# Reshaping a nanobody against dTDP-4-dehydrorhamnose 3,5-epimerase

The starting design is a nanobody that lays its CDR2 and CDR3 loops against the strands of dTDP-4-dehydrorhamnose 3,5-epimerase, with CDR1 touching a nearby loop. All structures here are computer models, and every effect on binding is predicted from them rather than measured.

Target sequence: MLIHETPLAGAALIELSELRDERGFFSRSFCREEFERAGLEPAVVQCNLSFNHRAGTLRGFHYQTEPNAEAKTIRCTRGAIYDVIVDLRPDSPTFLRHFGAELTADNRLALHVPRNFAHAYLTLADDTETVYQVSAAYTPGAERGLRWNDPALGVEWPAPVKLVSDKDAGWPLLSEVPAGSR

Starting nanobody: QVQLVESGGGLVQTGGSLRLSCAASGRTFSSYAMGWFRQAPGKEREFVSSIGAVSGMTFYANSVKGRFTISRDNAKNTVYLQMNSLKAEDTAVYYCAALRFFPYYDMEEKYVAYWGQGTQVTVSS

Numbering runs sequentially along each chain, without an antibody scheme. In CDR2, Ala53, Val54 and Ser55 offer backbone hydrogen bonds to target Glu102, while Met57 rests on target Glu156 and Pro158. In CDR3, Arg100 forms a salt bridge with target Glu15, Phe101 leans on target Leu13 and Phe99, and Tyr104 covers target His98, Phe99 and Gly100. Each step mutates the current lead, the best nanobody so far.

## 1. Tyr104Asn

Tyr104Asn, in CDR3, is expected to enhance affinity and becomes the current lead. Where tyrosine simply lies against the strand, asparagine hydrogen-bonds to target His98 and the backbone of target Gly100, while still touching target Phe99. Its own backbone also pairs with that glycine. A small amide seems better suited than a bulky ring to this exposed main chain.

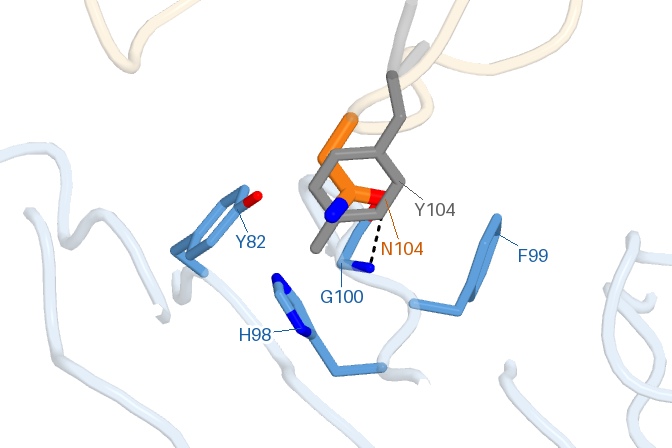
Tyr104Asn, with the old side chain in gray, the new one in orange, and target Tyr82, His98, Phe99 and Gly100 in blue. Here and below, any dashes link polar atoms that lie close in one sampled model; only those that persist from model to model count as bonds in the text.

## 2. Asn104Asp

At the same position, Asn104Asp is expected to reduce affinity, so asparagine stays. Only the side-chain hydrogen bond to the backbone of target Gly100 survives. Aspartate has nearly the same shape, but its side chain cannot donate a hydrogen bond, and its charge may be costly to bury.

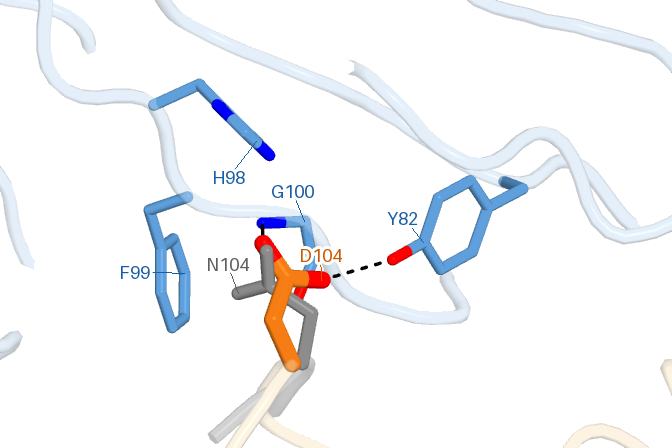
Asn104Asp beside target His98, Phe99 and Gly100.

## 3. Gly52Ala, Arg100Lys and Phe102Trp

Together, Gly52Ala in CDR2 and Arg100Lys and Phe102Trp in CDR3 are expected to enhance affinity greatly, and all are carried forward. Ala52, like glycine, only grazes target Glu102. Lys100 keeps the salt bridge to target Glu15 but leaves target His4. Whereas Phe102 rests on target Glu102, Trp102 reaches target Tyr82 and pairs backbone to backbone with the glutamate.

Elsewhere, binder Val54, Ser55 and Phe101 gain packing, while Asn104 loses its bond to target His98. The tryptophan looks influential, but this step alone cannot divide the credit.

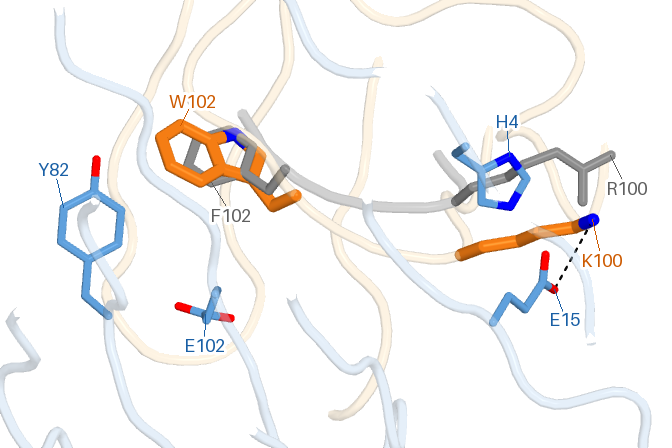
Arg100Lys and Phe102Trp with target His4, Glu15, Tyr82 and Glu102.

## 4. Trp102Tyr

Trp102Tyr is expected to reduce affinity sharply and is dropped. Tyrosine loses both the packing on target Tyr82 and the backbone pairing with target Glu102, and nearby binder Phe101 and Asn104 shed contacts too. The larger indole may be what seats this stretch of CDR3.

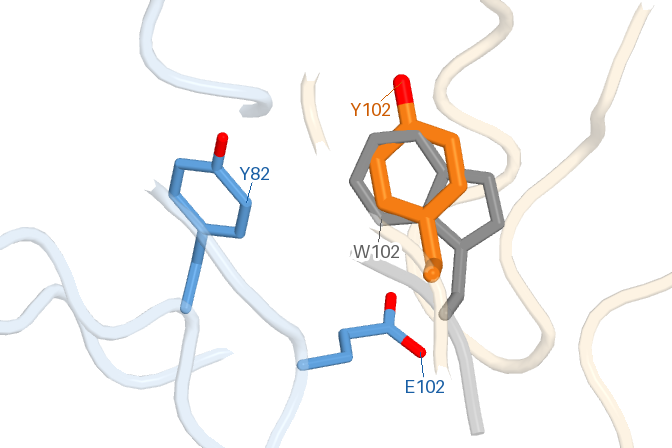
Trp102Tyr near target Tyr82 and Glu102.

## 5. Val54Leu, Tyr105Pro and Tyr111Pro

A large reduction in affinity is expected from Val54Leu in CDR2 combined with Tyr105Pro and Tyr111Pro in CDR3, so the current lead stands. Leu54 trades valine's packing on target Ala80, Glu102 and Leu124 for target Thr104. The prolines make no lasting contact, whereas Tyr105 touches target Pro7 and Phe99, and Tyr111 target His4.

The nanobody shifts, picking up other CDR3 contacts but losing the hold of Trp102. Proline's constrained backbone may distort the loop, though no mutation is isolated.

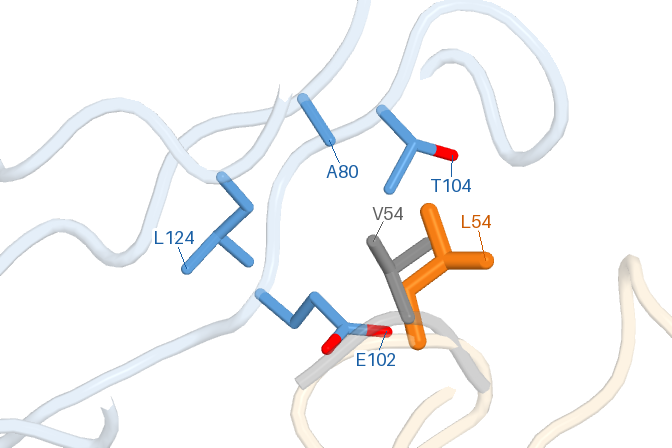
Val54Leu among target Ala80, Glu102, Thr104 and Leu124.

## 6. Ser31Lys

In CDR1, Ser31Lys is expected to reduce affinity and is not kept. Lysine lies against target Asp106 and Asn107 but lacks serine's hydrogen bond to the aspartate. It also brings a positive charge near target Arg20, which probably adds repulsion.

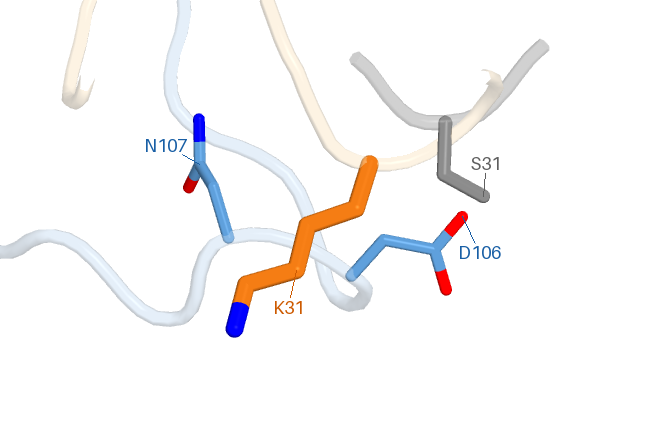
Ser31Lys next to target Asp106 and Asn107.

## 7. Ser31Gly, Ala53Thr and Ser55Asn

Combining Ser31Gly with the CDR2 mutations Ala53Thr and Ser55Asn is expected to reduce affinity greatly, and the set is discarded. Thr53 adds a hydrogen bond to target Glu102, but Asn55 loses serine's bonds to that residue and its packing on target Pro158. Gly31 gives up the bond to target Asp106, and the salt bridge from binder Lys100 disappears. The losses apparently outweigh the gain.

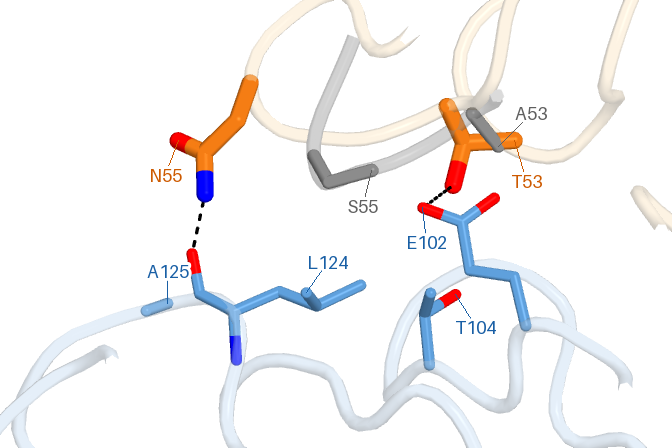
Ser55Asn and Ala53Thr near target Glu102, Thr104 and Leu124, with the old binder overlaid on the new pose.

## 8. Phe101Met

Phe101Met, in CDR3, is expected to leave affinity about the same, and the current lead keeps phenylalanine. Methionine retains contact with target His4 and Leu109 but not Leu13. Meanwhile, binder Trp102 gains packing on target Glu102, and Asn104 a hydrogen bond to target Tyr82. A flexible hydrophobic side chain seems an adequate substitute for the ring.

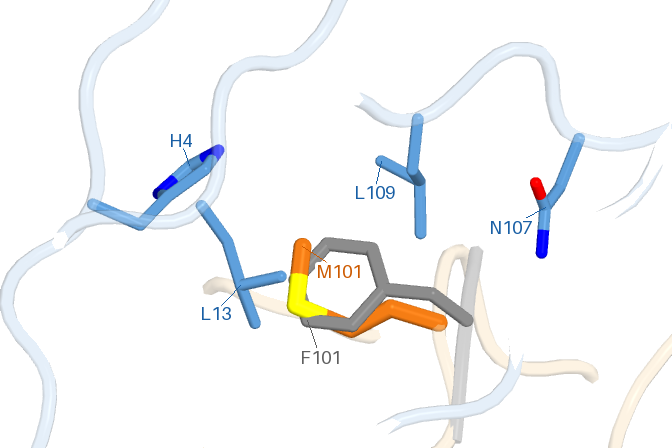
Phe101Met with target His4, Leu13, Asn107 and Leu109.

## 9. Ser55Phe, Met57Ile and Pro103Gly

Ser55Phe and Met57Ile in CDR2, with Pro103Gly in CDR3, are expected to reduce affinity steeply, and none is retained. Phe55 keeps its backbone bond to target Glu102 but has no hydroxyl to offer it. Ile57 loses target Glu156, and Gly103 loses proline's packing on target Phe99. Binder Val54 also lifts off target Ala80 and Leu124, perhaps displaced by the neighboring ring, though the effects cannot be separated.

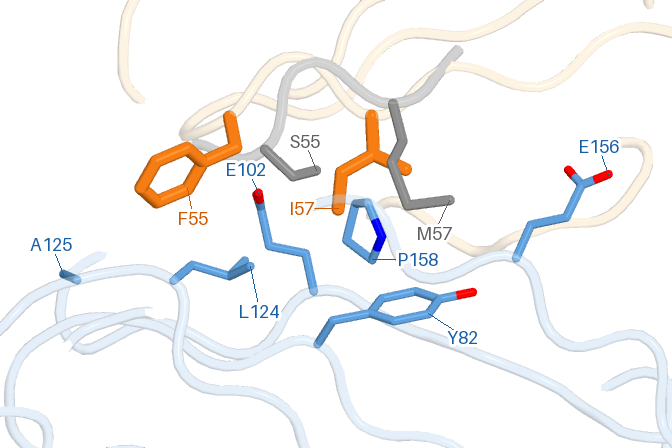
Ser55Phe and Met57Ile near target Tyr82, Glu102, Leu124, Glu156 and Pro158.

## 10. Trp102Phe

The reversion Trp102Phe is expected to reduce affinity greatly, so tryptophan remains. Phenylalanine merely brushes target Gly100, with no hold on target Tyr82 or Glu102. Binder Lys100 loses its salt bridge, and Asn104 its hydrogen bonds. This isolates tryptophan as important to the current lead and, like the tyrosine variant, suggests that a single ring is too small.

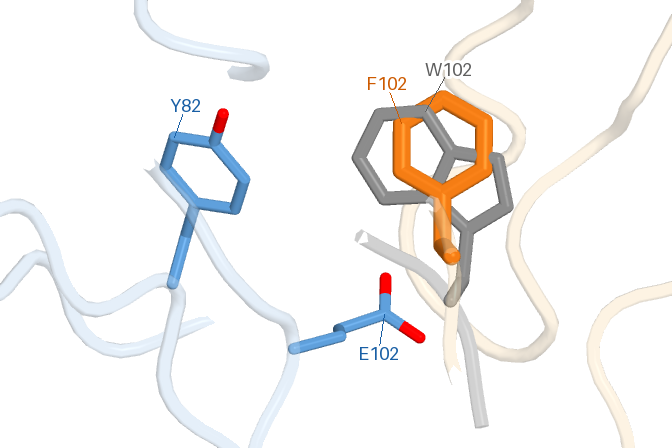
Trp102Phe beside target Tyr82 and Glu102.

## 11. Asn104Leu

With Asn104Leu, a large reduction in affinity is expected, and the mutation is set aside. Asparagine's hydrogen bonds and packing with target Gly100 vanish, and leucine finds no stable partner. Alongside tyrosine and aspartate, this points to a preference for a compact, neutral, polar side chain.

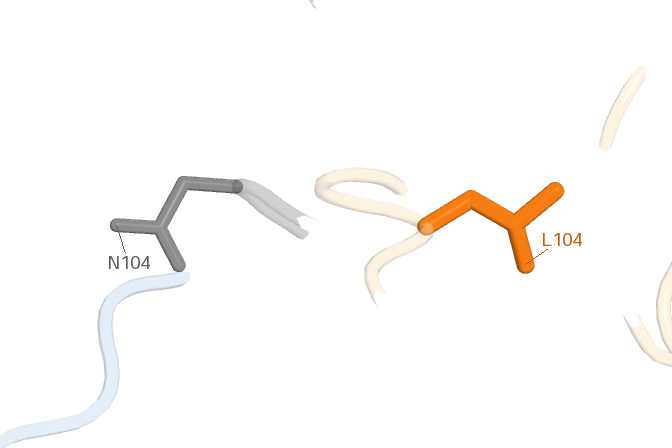
Asn104Leu, with the old binder overlaid on the new pose and no target residue close enough to draw.

## 12. Met57Lys

Met57Lys is expected to reduce affinity sharply, leaving the current lead unchanged. Lysine forms a salt bridge with target Glu156 and still touches target Pro158, but loses methionine's contact with target Tyr82. The charge pair probably fails to repay the lost hydrophobic packing.

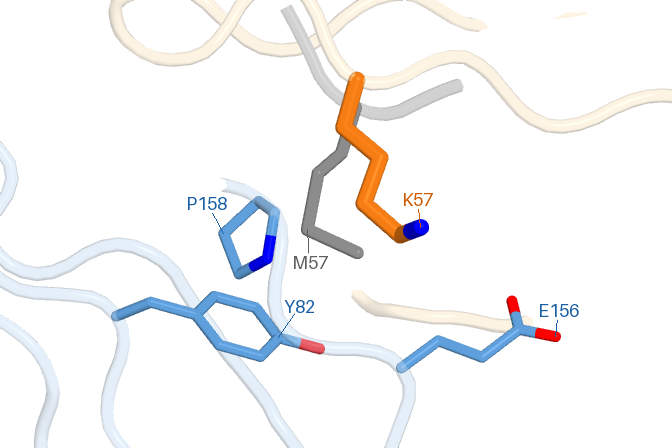
Met57Lys among target Tyr82, Glu156 and Pro158.

## 13. Ser55Asn

On its own, Ser55Asn is expected to reduce affinity greatly, so serine stays. Serine hydrogen-bonds to target Glu102 while fitting against target Leu124 and Pro158. The mutant cannot be placed reliably on the target, so its contacts offer no explanation.

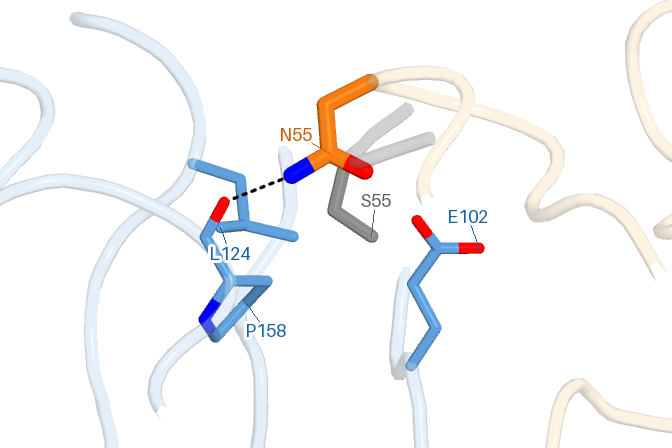
Ser55Asn with target Glu102, Leu124 and Pro158.

## 14. Pro103Thr

Pro103Thr is expected to enhance affinity and joins the current lead. Both side chains rest on target Phe99, and the differences appear next door: binder Asn104 now touches that ring too, and Tyr105 hydrogen-bonds to the backbone of target His98. Releasing proline's constraint may let the loop settle along the strand.

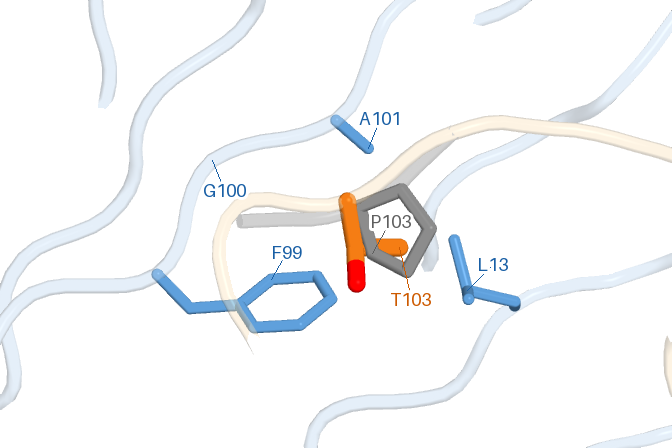
Pro103Thr near target Leu13, Phe99, Gly100 and Ala101.

## 15. Trp102Tyr, Thr103Pro and Asp106Gly

The CDR3 combination of Trp102Tyr, Thr103Pro and Asp106Gly is expected to reduce affinity steeply and is dropped. Tyr102 keeps the backbone pairing with target Glu102 this time, but again misses target Tyr82. Pro103 still touches target Phe99, while binder Tyr105 and Ser31 lose hydrogen bonds. Binder position 106 has no persistent contact either way. Earlier single mutations implicate both the tyrosine and the proline, while the glycine's effect is unknown.

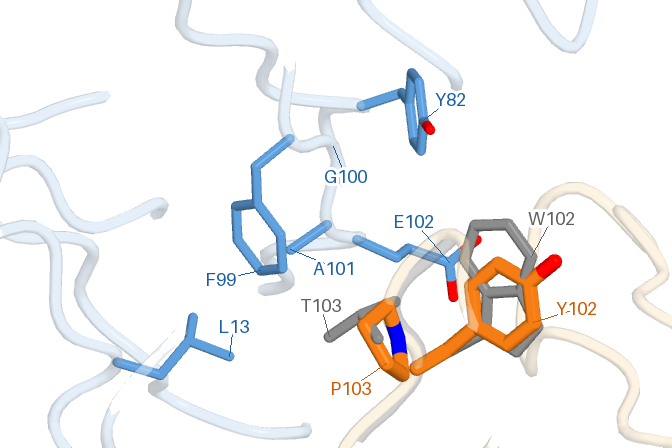
Trp102Tyr and Thr103Pro with target Tyr82, Phe99 and Glu102.

## 16. Ala52Val, Val54Ile and Tyr111Arg

A large reduction in affinity is expected when Ala52Val, Val54Ile and Tyr111Arg arrive together, so none is kept. Val52 gains packing on target Glu102, and Arg111 adds hydrogen bonds to target His4 and the backbone of target Glu5. Ile54, like leucine earlier, moves its packing from target Ala80, Glu102 and Leu124 to Thr104. That niche may be too tight for anything beyond valine, although position 54 is never mutated alone.

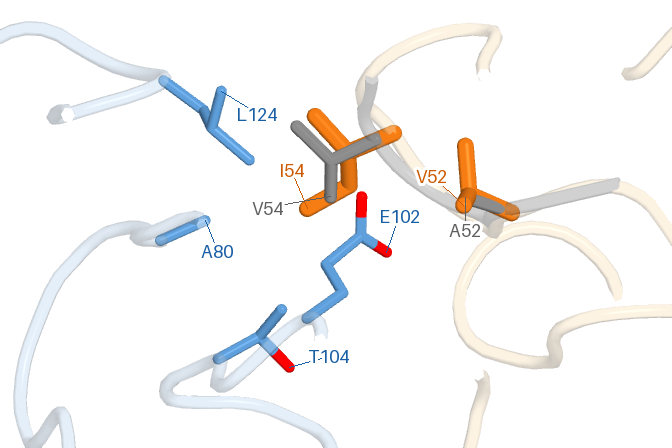
Val54Ile and Ala52Val among target Ala80, Glu102, Thr104 and Leu124.

## 17. Ala53Asn, Thr103Ile and Tyr111His

Ala53Asn, Thr103Ile and Tyr111His together are expected to leave affinity essentially unchanged, and the current lead stands. Asn53 loses the backbone bond to target Glu102, and binder Ser31 lets go of target Asp106. Ile103 extends its packing from target Phe99 to Ala101, while His111 stays against target His4. Gains and losses may cancel.

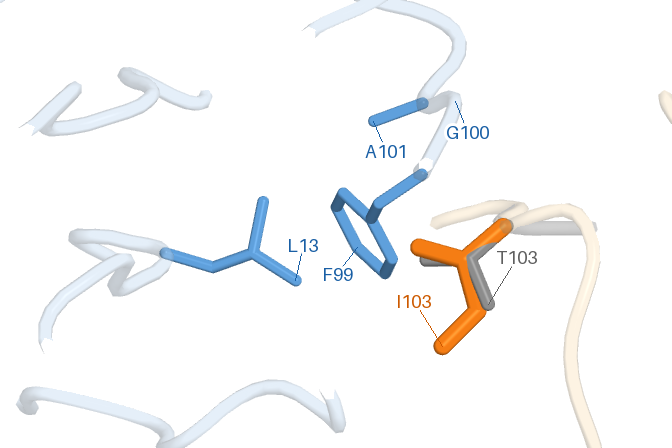
Thr103Ile beside target Leu13, Phe99, Gly100 and Ala101.

## What this target wants from a binder

The best design is the one from step 14, carrying Gly52Ala, Arg100Lys, Phe102Trp, Pro103Thr and Tyr104Asn. Its interface is modelled with confidence, and these mutations together are expected to enhance affinity greatly over the start.

Final nanobody: QVQLVESGGGLVQTGGSLRLSCAASGRTFSSYAMGWFRQAPGKEREFVSSIAAVSGMTFYANSVKGRFTISRDNAKNTVYLQMNSLKAEDTAVYYCAALKFWTNYDMEEKYVAYWGQGTQVTVSS

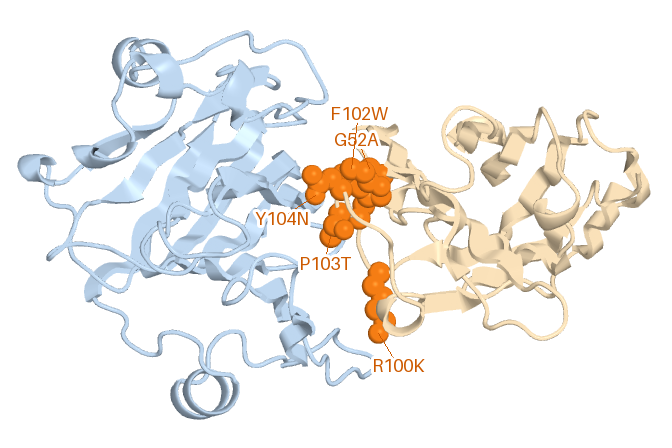
The final complex, with the target in pale blue, the binder in pale orange and the side chains that differ from the start as orange spheres.

The predictions favor a CDR3 that pairs its backbone with target Gly100 and Glu102. They prefer tryptophan at binder position 102, reaching target Tyr82, threonine over proline at 103, and the neutral amide of asparagine at 104. Binder position 101 accepts either phenylalanine or methionine, and every lead keeps a positive charge at 100 opposite target Glu15.

In CDR2, they favor compact residues that present their backbone to target Glu102, with serine at binder position 55 and probably valine at 54. Hydrophobic Met57 spans target Tyr82 and Pro158, and in CDR1, Ser31 hydrogen-bonds to target Asp106.

On the binder, the predictions argue against smaller rings at 102, aspartate or leucine at 104, lysine at 31 or 57, and extra bulk at 55. Larger residues at 54 and prolines at 105 and 111 also look unfavorable, though only combined mutations support this. A new salt bridge or hydrogen bond does not ensure higher predicted affinity when existing packing is lost along the way.